Interviewer: The target is a helix-turn-helix DNA binding domain protein from Caudoviricetes.

Target sequence: MTSRETVEAAEKAWQTARFIDDRLGQPDPNRLRMWVDMFSRTNVHPDEAVEAVKAWYAVGGRDRVIQPGDICAGVRDLRRAAIERDHAASLAAQPAVTTDPQLGIPIAGADGEPIWPAYDVDDAGNYTCDTCHAEPDQACVNLATNMTRKIPCASRLLKARRAAKHT

Starting nanobody, numbered sequentially along the chain: EVQLQASGGGLVQPGGSLRLSCAASGITSRIALLSWYRQAPGKQREVVATITDSGLTVYQDSVEGRFTISRDMAKNTVYLQMNSLKPEDTAVYFCNALVVGGSPEEYWGQGTQVTVSS

The predicted pose of the binder on its target:
Amino acid sequence: MTSRETVEAAEKAWQTARFIDDRLGQPDPNRLRMWVDMFSRTNVHPDEAVEAVKAWYAVGGRDRVIQPGDICAGVRDLRRAAIERDHAASLAAQPAVTTDPQLGIPIAGADGEPIWPAYDVDDAGNYTCDTCHAEPDQACVNLATNMTRKIPCASRLLKARRAAKHT
Amino acid sequence: EVQLQASGGGLVQPGGSLRLSCAASGITSRIALLSWYRQAPGKQREVVATITDSGLTVYQDSVEGRFTISRDMAKNTVYLQMNSLKPEDTAVYFCNALVVGGSPEEYWGQGTQVTVSS
């Protein structure tokens, strides 16, 4: 994740919080530095940060100002939900369970060293993953564990298959 | 690595102005924040102003309205324009870079003395 993305995440999260919570003003240098530092440690993306702020305040009855730890926790929750949706989509895309061991059913969600031939399917490794945001030539990451996935996320495979059909 | 070279300090009368410069070199593309800190004798080092990669500026309350942080992207240089200087602004000023894209790391320039004599 780039320095620009990390800074953007902190800036957008702060501005989003200011629009909701009148107790926030301009950031001071110490607080801005802490938000950038904390977001960089967990690779918080700008859209994740903004959504986490909105989700935190949407609960209602908040009697304190949002802190960067609340945003990091919210991002973790958003990532967990996204992984659960991706896993469910992967299972729904598979045929019904069979007794045929020769199908080579992919190990959805498995953590470990990348199985690079799996990333070559429809050139899936050449596409950005919509689930974990892996860049081209990078392995997908399990956002809940922060470990590499043996195979690409289902969304990346589906994206690549759709692109292959159009060529 | 990032290397920082600060300059521009000096002696000035109260109400005067100075402009500090800090040239950054090395792997500057990973710099998220550039800041000016100061340390008065017998006091802890404190942040004065920060500029982000996007150009957002933030200031310590005691200098807001008097100091302006800016940068020249082509020269990889950050500036601190100090106006309406007061004796309490007397300190050694340091530039600082926060680098991200891995574990956060910070880098410091050498200090430059600013003295505001009454």

Designer: All structures and binding effects here are a prediction model's presumably reasonable guesses, not measurements.

Interviewer: What is the net effect on binding of Val58Ile, in the nanobody's CDR2?

Designer: A large predicted loss. Val58 nestles against the target's Pro27, Asp28, Pro29 and Leu32, where a loop meets a helix. With isoleucine, the nanobody cannot be placed reliably. The site may lack room for an extra carbon.

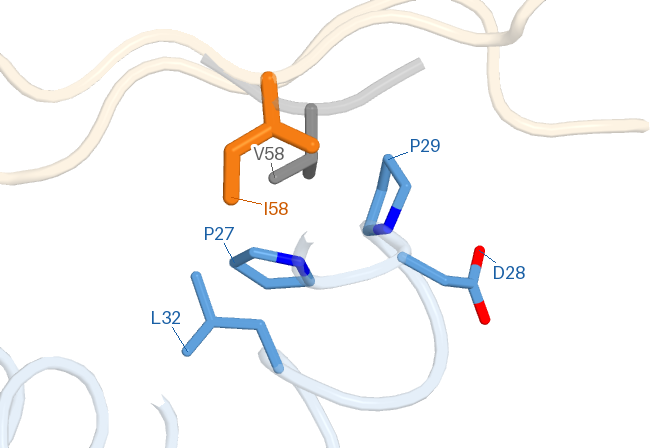
Val58Ile beside target Pro27, Asp28, Pro29 and Leu32, with the old side chain gray, the new one orange and target residues blue. Dashes in these pictures mark polar contacts in a single prediction; the text goes by what most predictions agree on, which may be fewer bonds.

Interviewer: How does Val100Ile, in CDR3, change affinity?

Designer: It is predicted to lower it. Valine rests against target Ser3 and Ser40, while isoleucine keeps Ser40 but trades Ser3 for Thr6. The binder's Asp53 also loses its hydrogen bonds to target Ser3 and the Arg4 backbone, so the added bulk may disturb its neighbours.

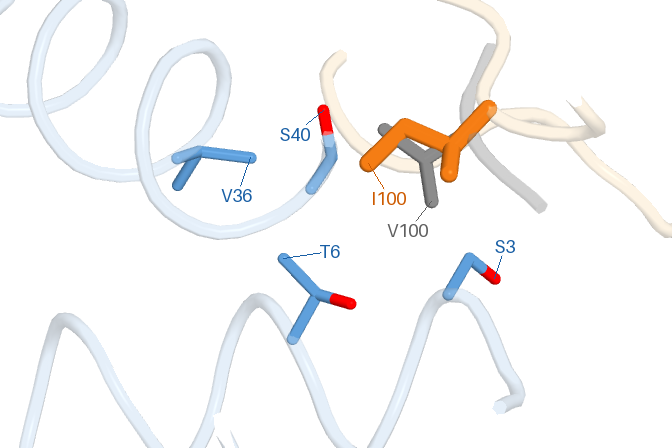
Val100Ile with target Ser3, Thr6, Val36 and Ser40.

Interviewer: Where does the CDR3 mutant Pro104Thr stand relative to the current lead?

Designer: Behind it in predicted binding. The proline ring lies against target Asp37 and Arg41, which threonine only grazes. Binder Leu98 also loses touch with target Val36, and looser packing overall may explain the drop.

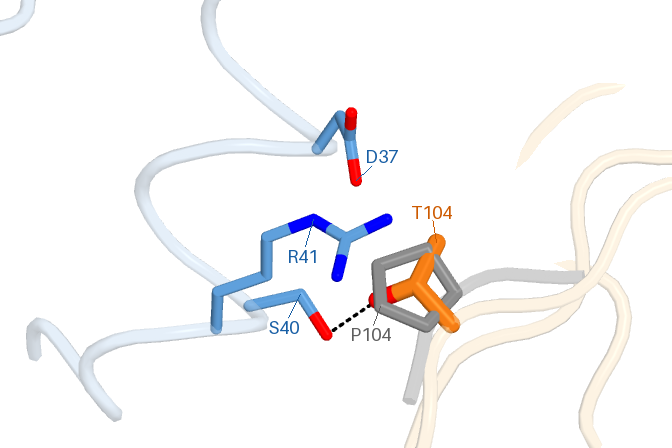
Pro104Thr with target Asp37, Ser40 and Arg41.

Interviewer: Summarise the binding consequence of Asn96Trp, also in CDR3.

Designer: Reduced binding is expected. Asparagine hydrogen-bonds to target Arg33, whereas tryptophan simply leans on it. Binder Leu98 comes away from both Arg33 and Val36, suggesting that the large ring displaces a useful neighbour.

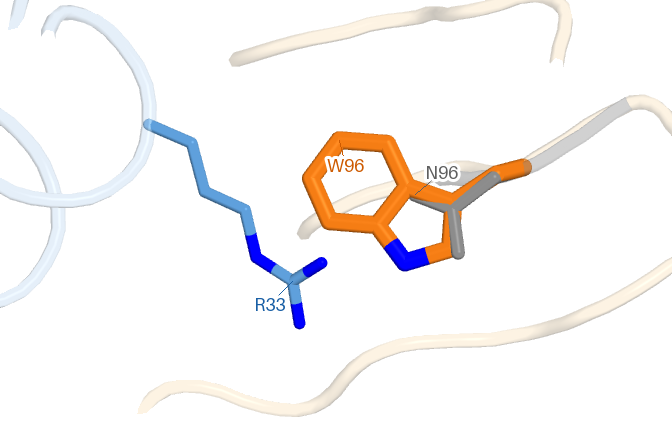
Asn96Trp with target Arg33, the old binder overlaid on the new pose.

Interviewer: How does Leu56Ile, in CDR2, affect the favourability of binding?

Designer: It goes down sharply in the prediction. Both isomers touch target Glu11, but binder Val58 loses target Pro27, and binder Leu98 loses target Val36. Branching nearer the backbone may alter the fit, though these small changes hardly explain so large a fall.

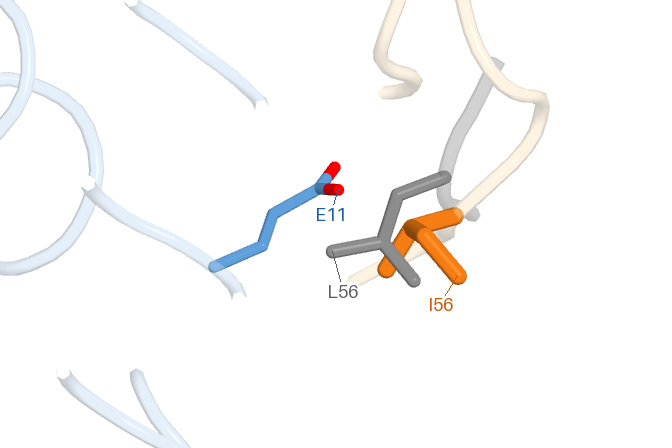
Leu56Ile with target Glu11.

Interviewer: What is the net effect of Ile31Tyr, in CDR1?

Designer: A large loss in predicted binding. Ile31 only brushes target Ser3, yet the tyrosine mutant has no dependable binding arrangement. That faint contact does not explain the result; perhaps isoleucine helps shape its own loop.

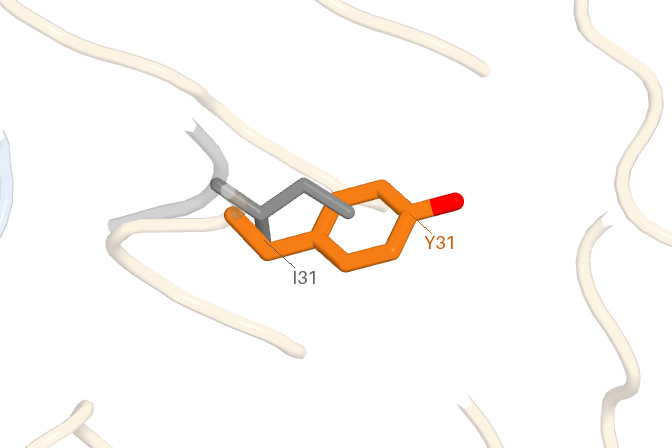
Ile31Tyr overlaid on the earlier design's pose, with no target residue near enough to draw.

Interviewer: How does Val58Leu change affinity?

Designer: It is expected to lower it greatly. Leucine meets the same target residues as valine, and binder Tyr37 and Thr50 gain contacts with target Arg33 and Pro29, respectively. However, binder Asp53 loses its hydrogen bond to the target's Arg4 backbone. The contacts leave the size of the loss unexplained, but both larger replacements fare badly, suggesting that valine's size suits this site.

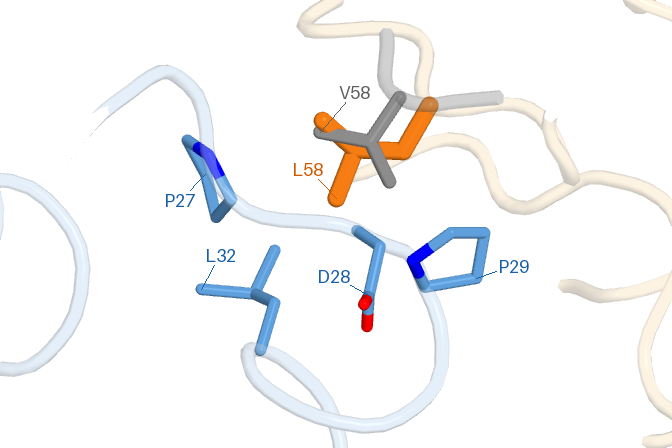
Val58Leu with target Pro27, Asp28, Pro29 and Leu32.

Interviewer: Where does Glu106Asp, in CDR3, stand against the current lead?

Designer: Ahead in predicted binding, so it replaces the starting nanobody as the current lead. Glutamate both lies against target Arg33 and forms a salt bridge with it. Aspartate, one carbon shorter, keeps just the bridge. The gain comes even though binder Asn96 loses its hydrogen bond to Arg33 and binder Leu98 leaves target Val36. A less flexible acid may be cheaper to hold in place, but the contacts alone do not account for it.

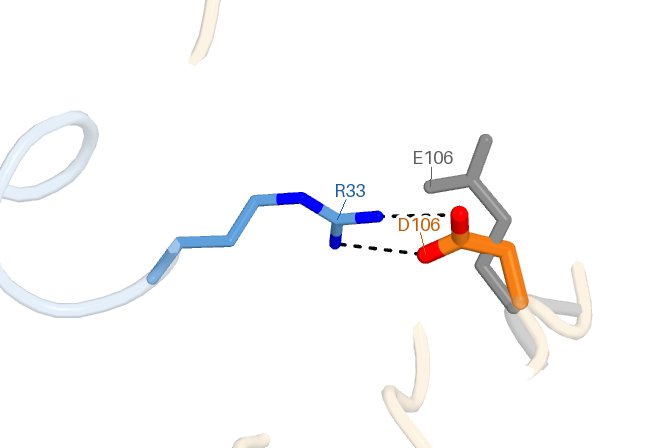
Glu106Asp with target Arg33.

Interviewer: Summarise the consequence of adding Leu98Phe, in CDR3.

Designer: Enhanced binding is predicted, and the mutation joins Asp106 in the current lead. Leucine at this point touches only target Arg33, while phenylalanine spans Arg33, Val36 and Asp37. Its broad, flat ring plausibly covers more of this helix face, including the greasy valine and the hydrocarbon parts of the charged side chains.

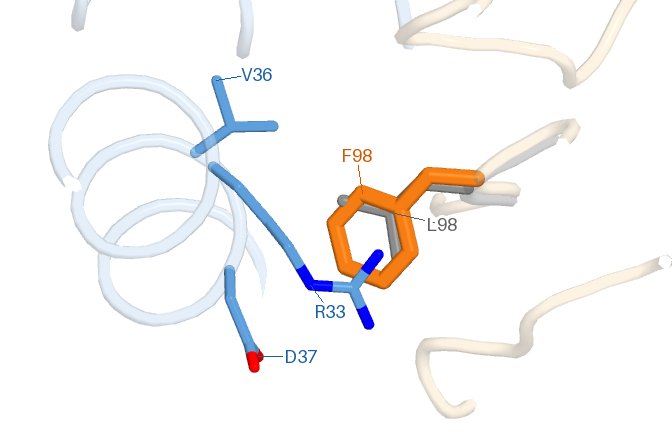
Leu98Phe with target Arg33, Val36 and Asp37.

Interviewer: How is the favourability of binding affected by Tyr59Arg, in CDR2?

Designer: It is about the same as modelled, so tyrosine stays. Tyrosine skims target Asp28 and Pro29, and arginine skims only Pro29. The position seems too peripheral for the new charge to matter much.

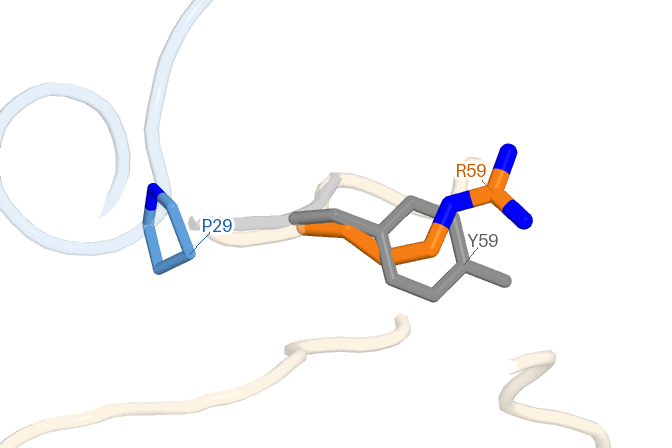
Tyr59Arg with target Pro29.

Interviewer: What is the net effect of Pro104Val?

Designer: Essentially none on predicted binding, and proline stays. Valine exchanges proline's close fit against target Asp37 and Arg41 for glancing contact with them and Ser40. That packing appears dispensable in the current lead. Threonine's loss arises in the starting nanobody, so it may reflect that different background.

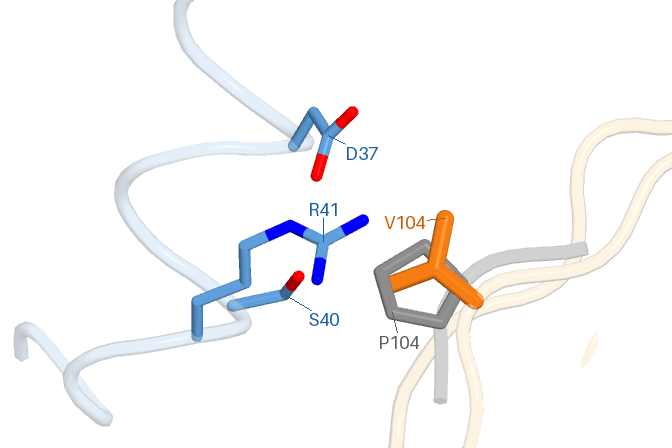
Pro104Val with target Asp37, Ser40 and Arg41.

Interviewer: How does Pro104Gln change affinity?

Designer: It is expected to leave it about unchanged, and is not carried forward. Glutamine makes no consistent target contact, and binder Phe98 loses target Val36. Meanwhile, binder Glu105 gains a salt bridge with target Arg41 but also approaches the like-charged Asp37. These effects may roughly cancel.

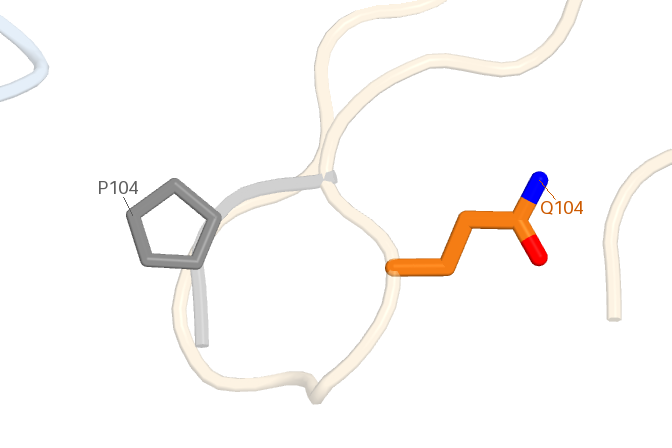
Pro104Gln with the old binder overlaid on the new pose and no target residue near enough to draw.

Interviewer: Where does the Phe98Lys mutant stand?

Designer: Far behind the current lead in predicted binding. The ring covering target Arg33, Val36 and Asp37 is gone, and no trustworthy placement emerges. Lysine offers less packing surface, and its positive charge may be unwelcome beside Arg33.

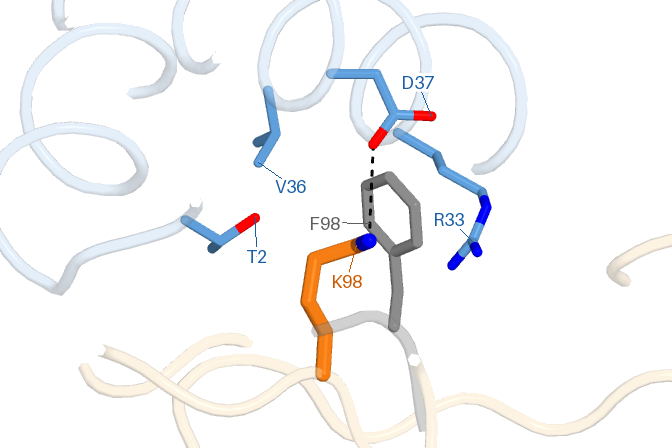
Phe98Lys with target Thr2, Arg33, Val36 and Asp37.

Interviewer: Summarise the binding consequence of Phe98Gln.

Designer: Greatly reduced binding is predicted. Glutamine touches target Arg33 and hydrogen-bonds to its backbone, but gives up Val36 and Asp37. Since a neutral replacement also fares badly, hydrophobic coverage is probably what this position needs, and a hydrogen bond seems a poor substitute.

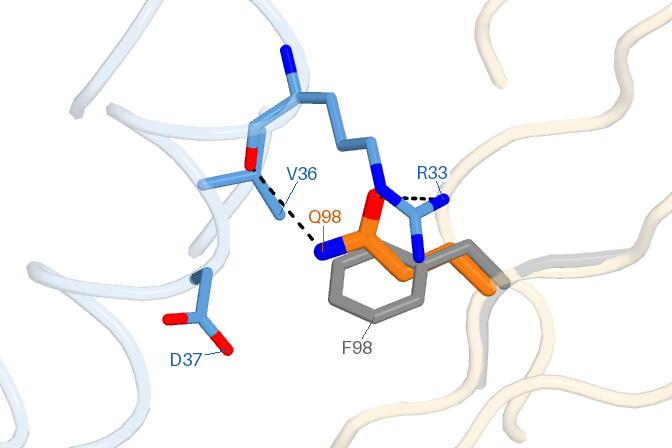
Phe98Gln with target Arg33, Val36 and Asp37.

Interviewer: How does Asp53Asn, in CDR2, affect the favourability of binding?

Designer: It goes up in the prediction, making this mutant the current lead. Going into this mutation, Asp53 forms a salt bridge with target Arg4. Asparagine instead hydrogen-bonds to both the side chain and backbone of target Ser3 and settles against Arg4 and Val7, although binder Leu33 loses target Leu32. An amide can donate hydrogen bonds as well as accept them, which may suit the start of this helix better than a charge does.

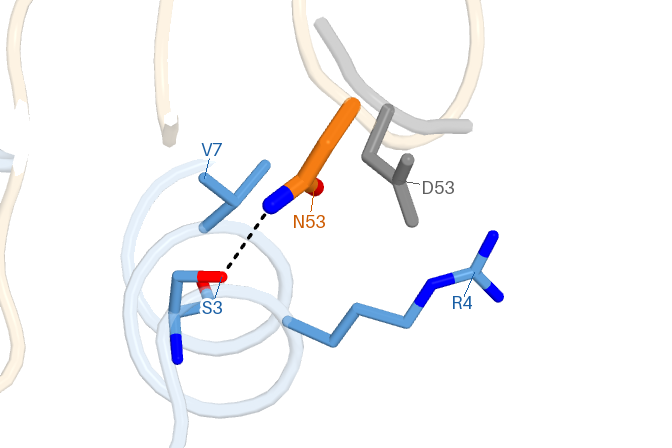
Asp53Asn with target Ser3, Arg4 and Val7.

Interviewer: What is the net effect of Leu33Ile, in the binder's CDR1?

Designer: A predicted loss in binding, so leucine stays. Leucine touches target Arg33, and isoleucine adds Val36, but binder Val58 loses target Leu32. The local gain may come at the expense of the more sensitive fit around Val58.

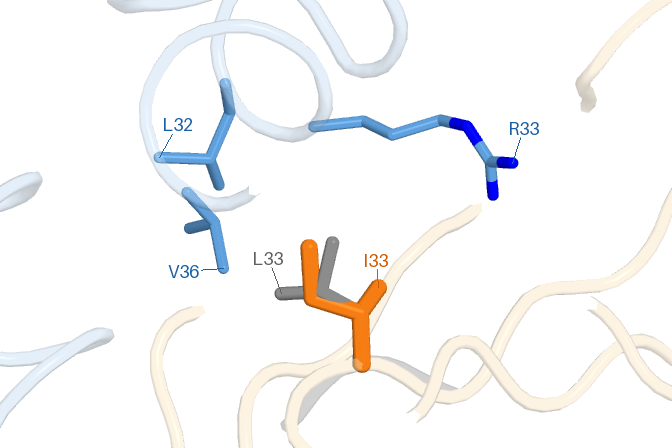
Leu33Ile with target Leu32, Arg33 and Val36.

Interviewer: Which design comes out best overall?

Designer: The one combining Asp53Asn, Leu98Phe and Glu106Asp. Its predicted binding is far better than the starting nanobody's, and its interface is modelled with confidence.

Final sequence: EVQLQASGGGLVQPGGSLRLSCAASGITSRIALLSWYRQAPGKQREVVATITNSGLTVYQDSVEGRFTISRDMAKNTVYLQMNSLKPEDTAVYFCNAFVVGGSPEDYWGQGTQVTVSS

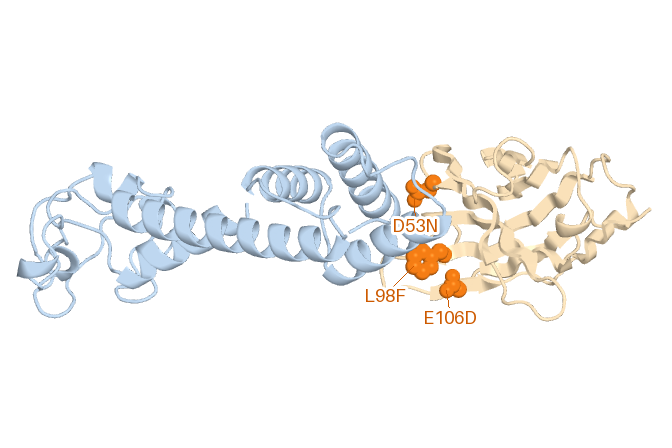
The final complex, with the target pale blue, the binder pale orange and side chains that differ from the start as orange spheres.

Interviewer: What does this target want from a binder?

Designer: Around target Arg33, the predictions favour a short acid at binder position 106 for the salt bridge, phenylalanine at 98 to cover the helix face, and leucine at 33. Against target Ser3, Arg4 and Val7, they favour a neutral amide at binder position 53. Binder Thr52 and Ser54 hydrogen-bond to target Glu11, though no mutant tests their importance.

Elsewhere on the binder, they prefer particular hydrophobic shapes: valine at 58 against the target's proline-containing loop, valine at 100, leucine at 56 and isoleucine at 31. Position 59 looks tolerant, as does 104 once Phe98 and Asp106 are present. The predictions argue against enlarging 58 or 100, placing bulky aromatics at 31 or 96, making 98 polar or charged, and treating isoleucine as interchangeable with leucine at 33 or 56.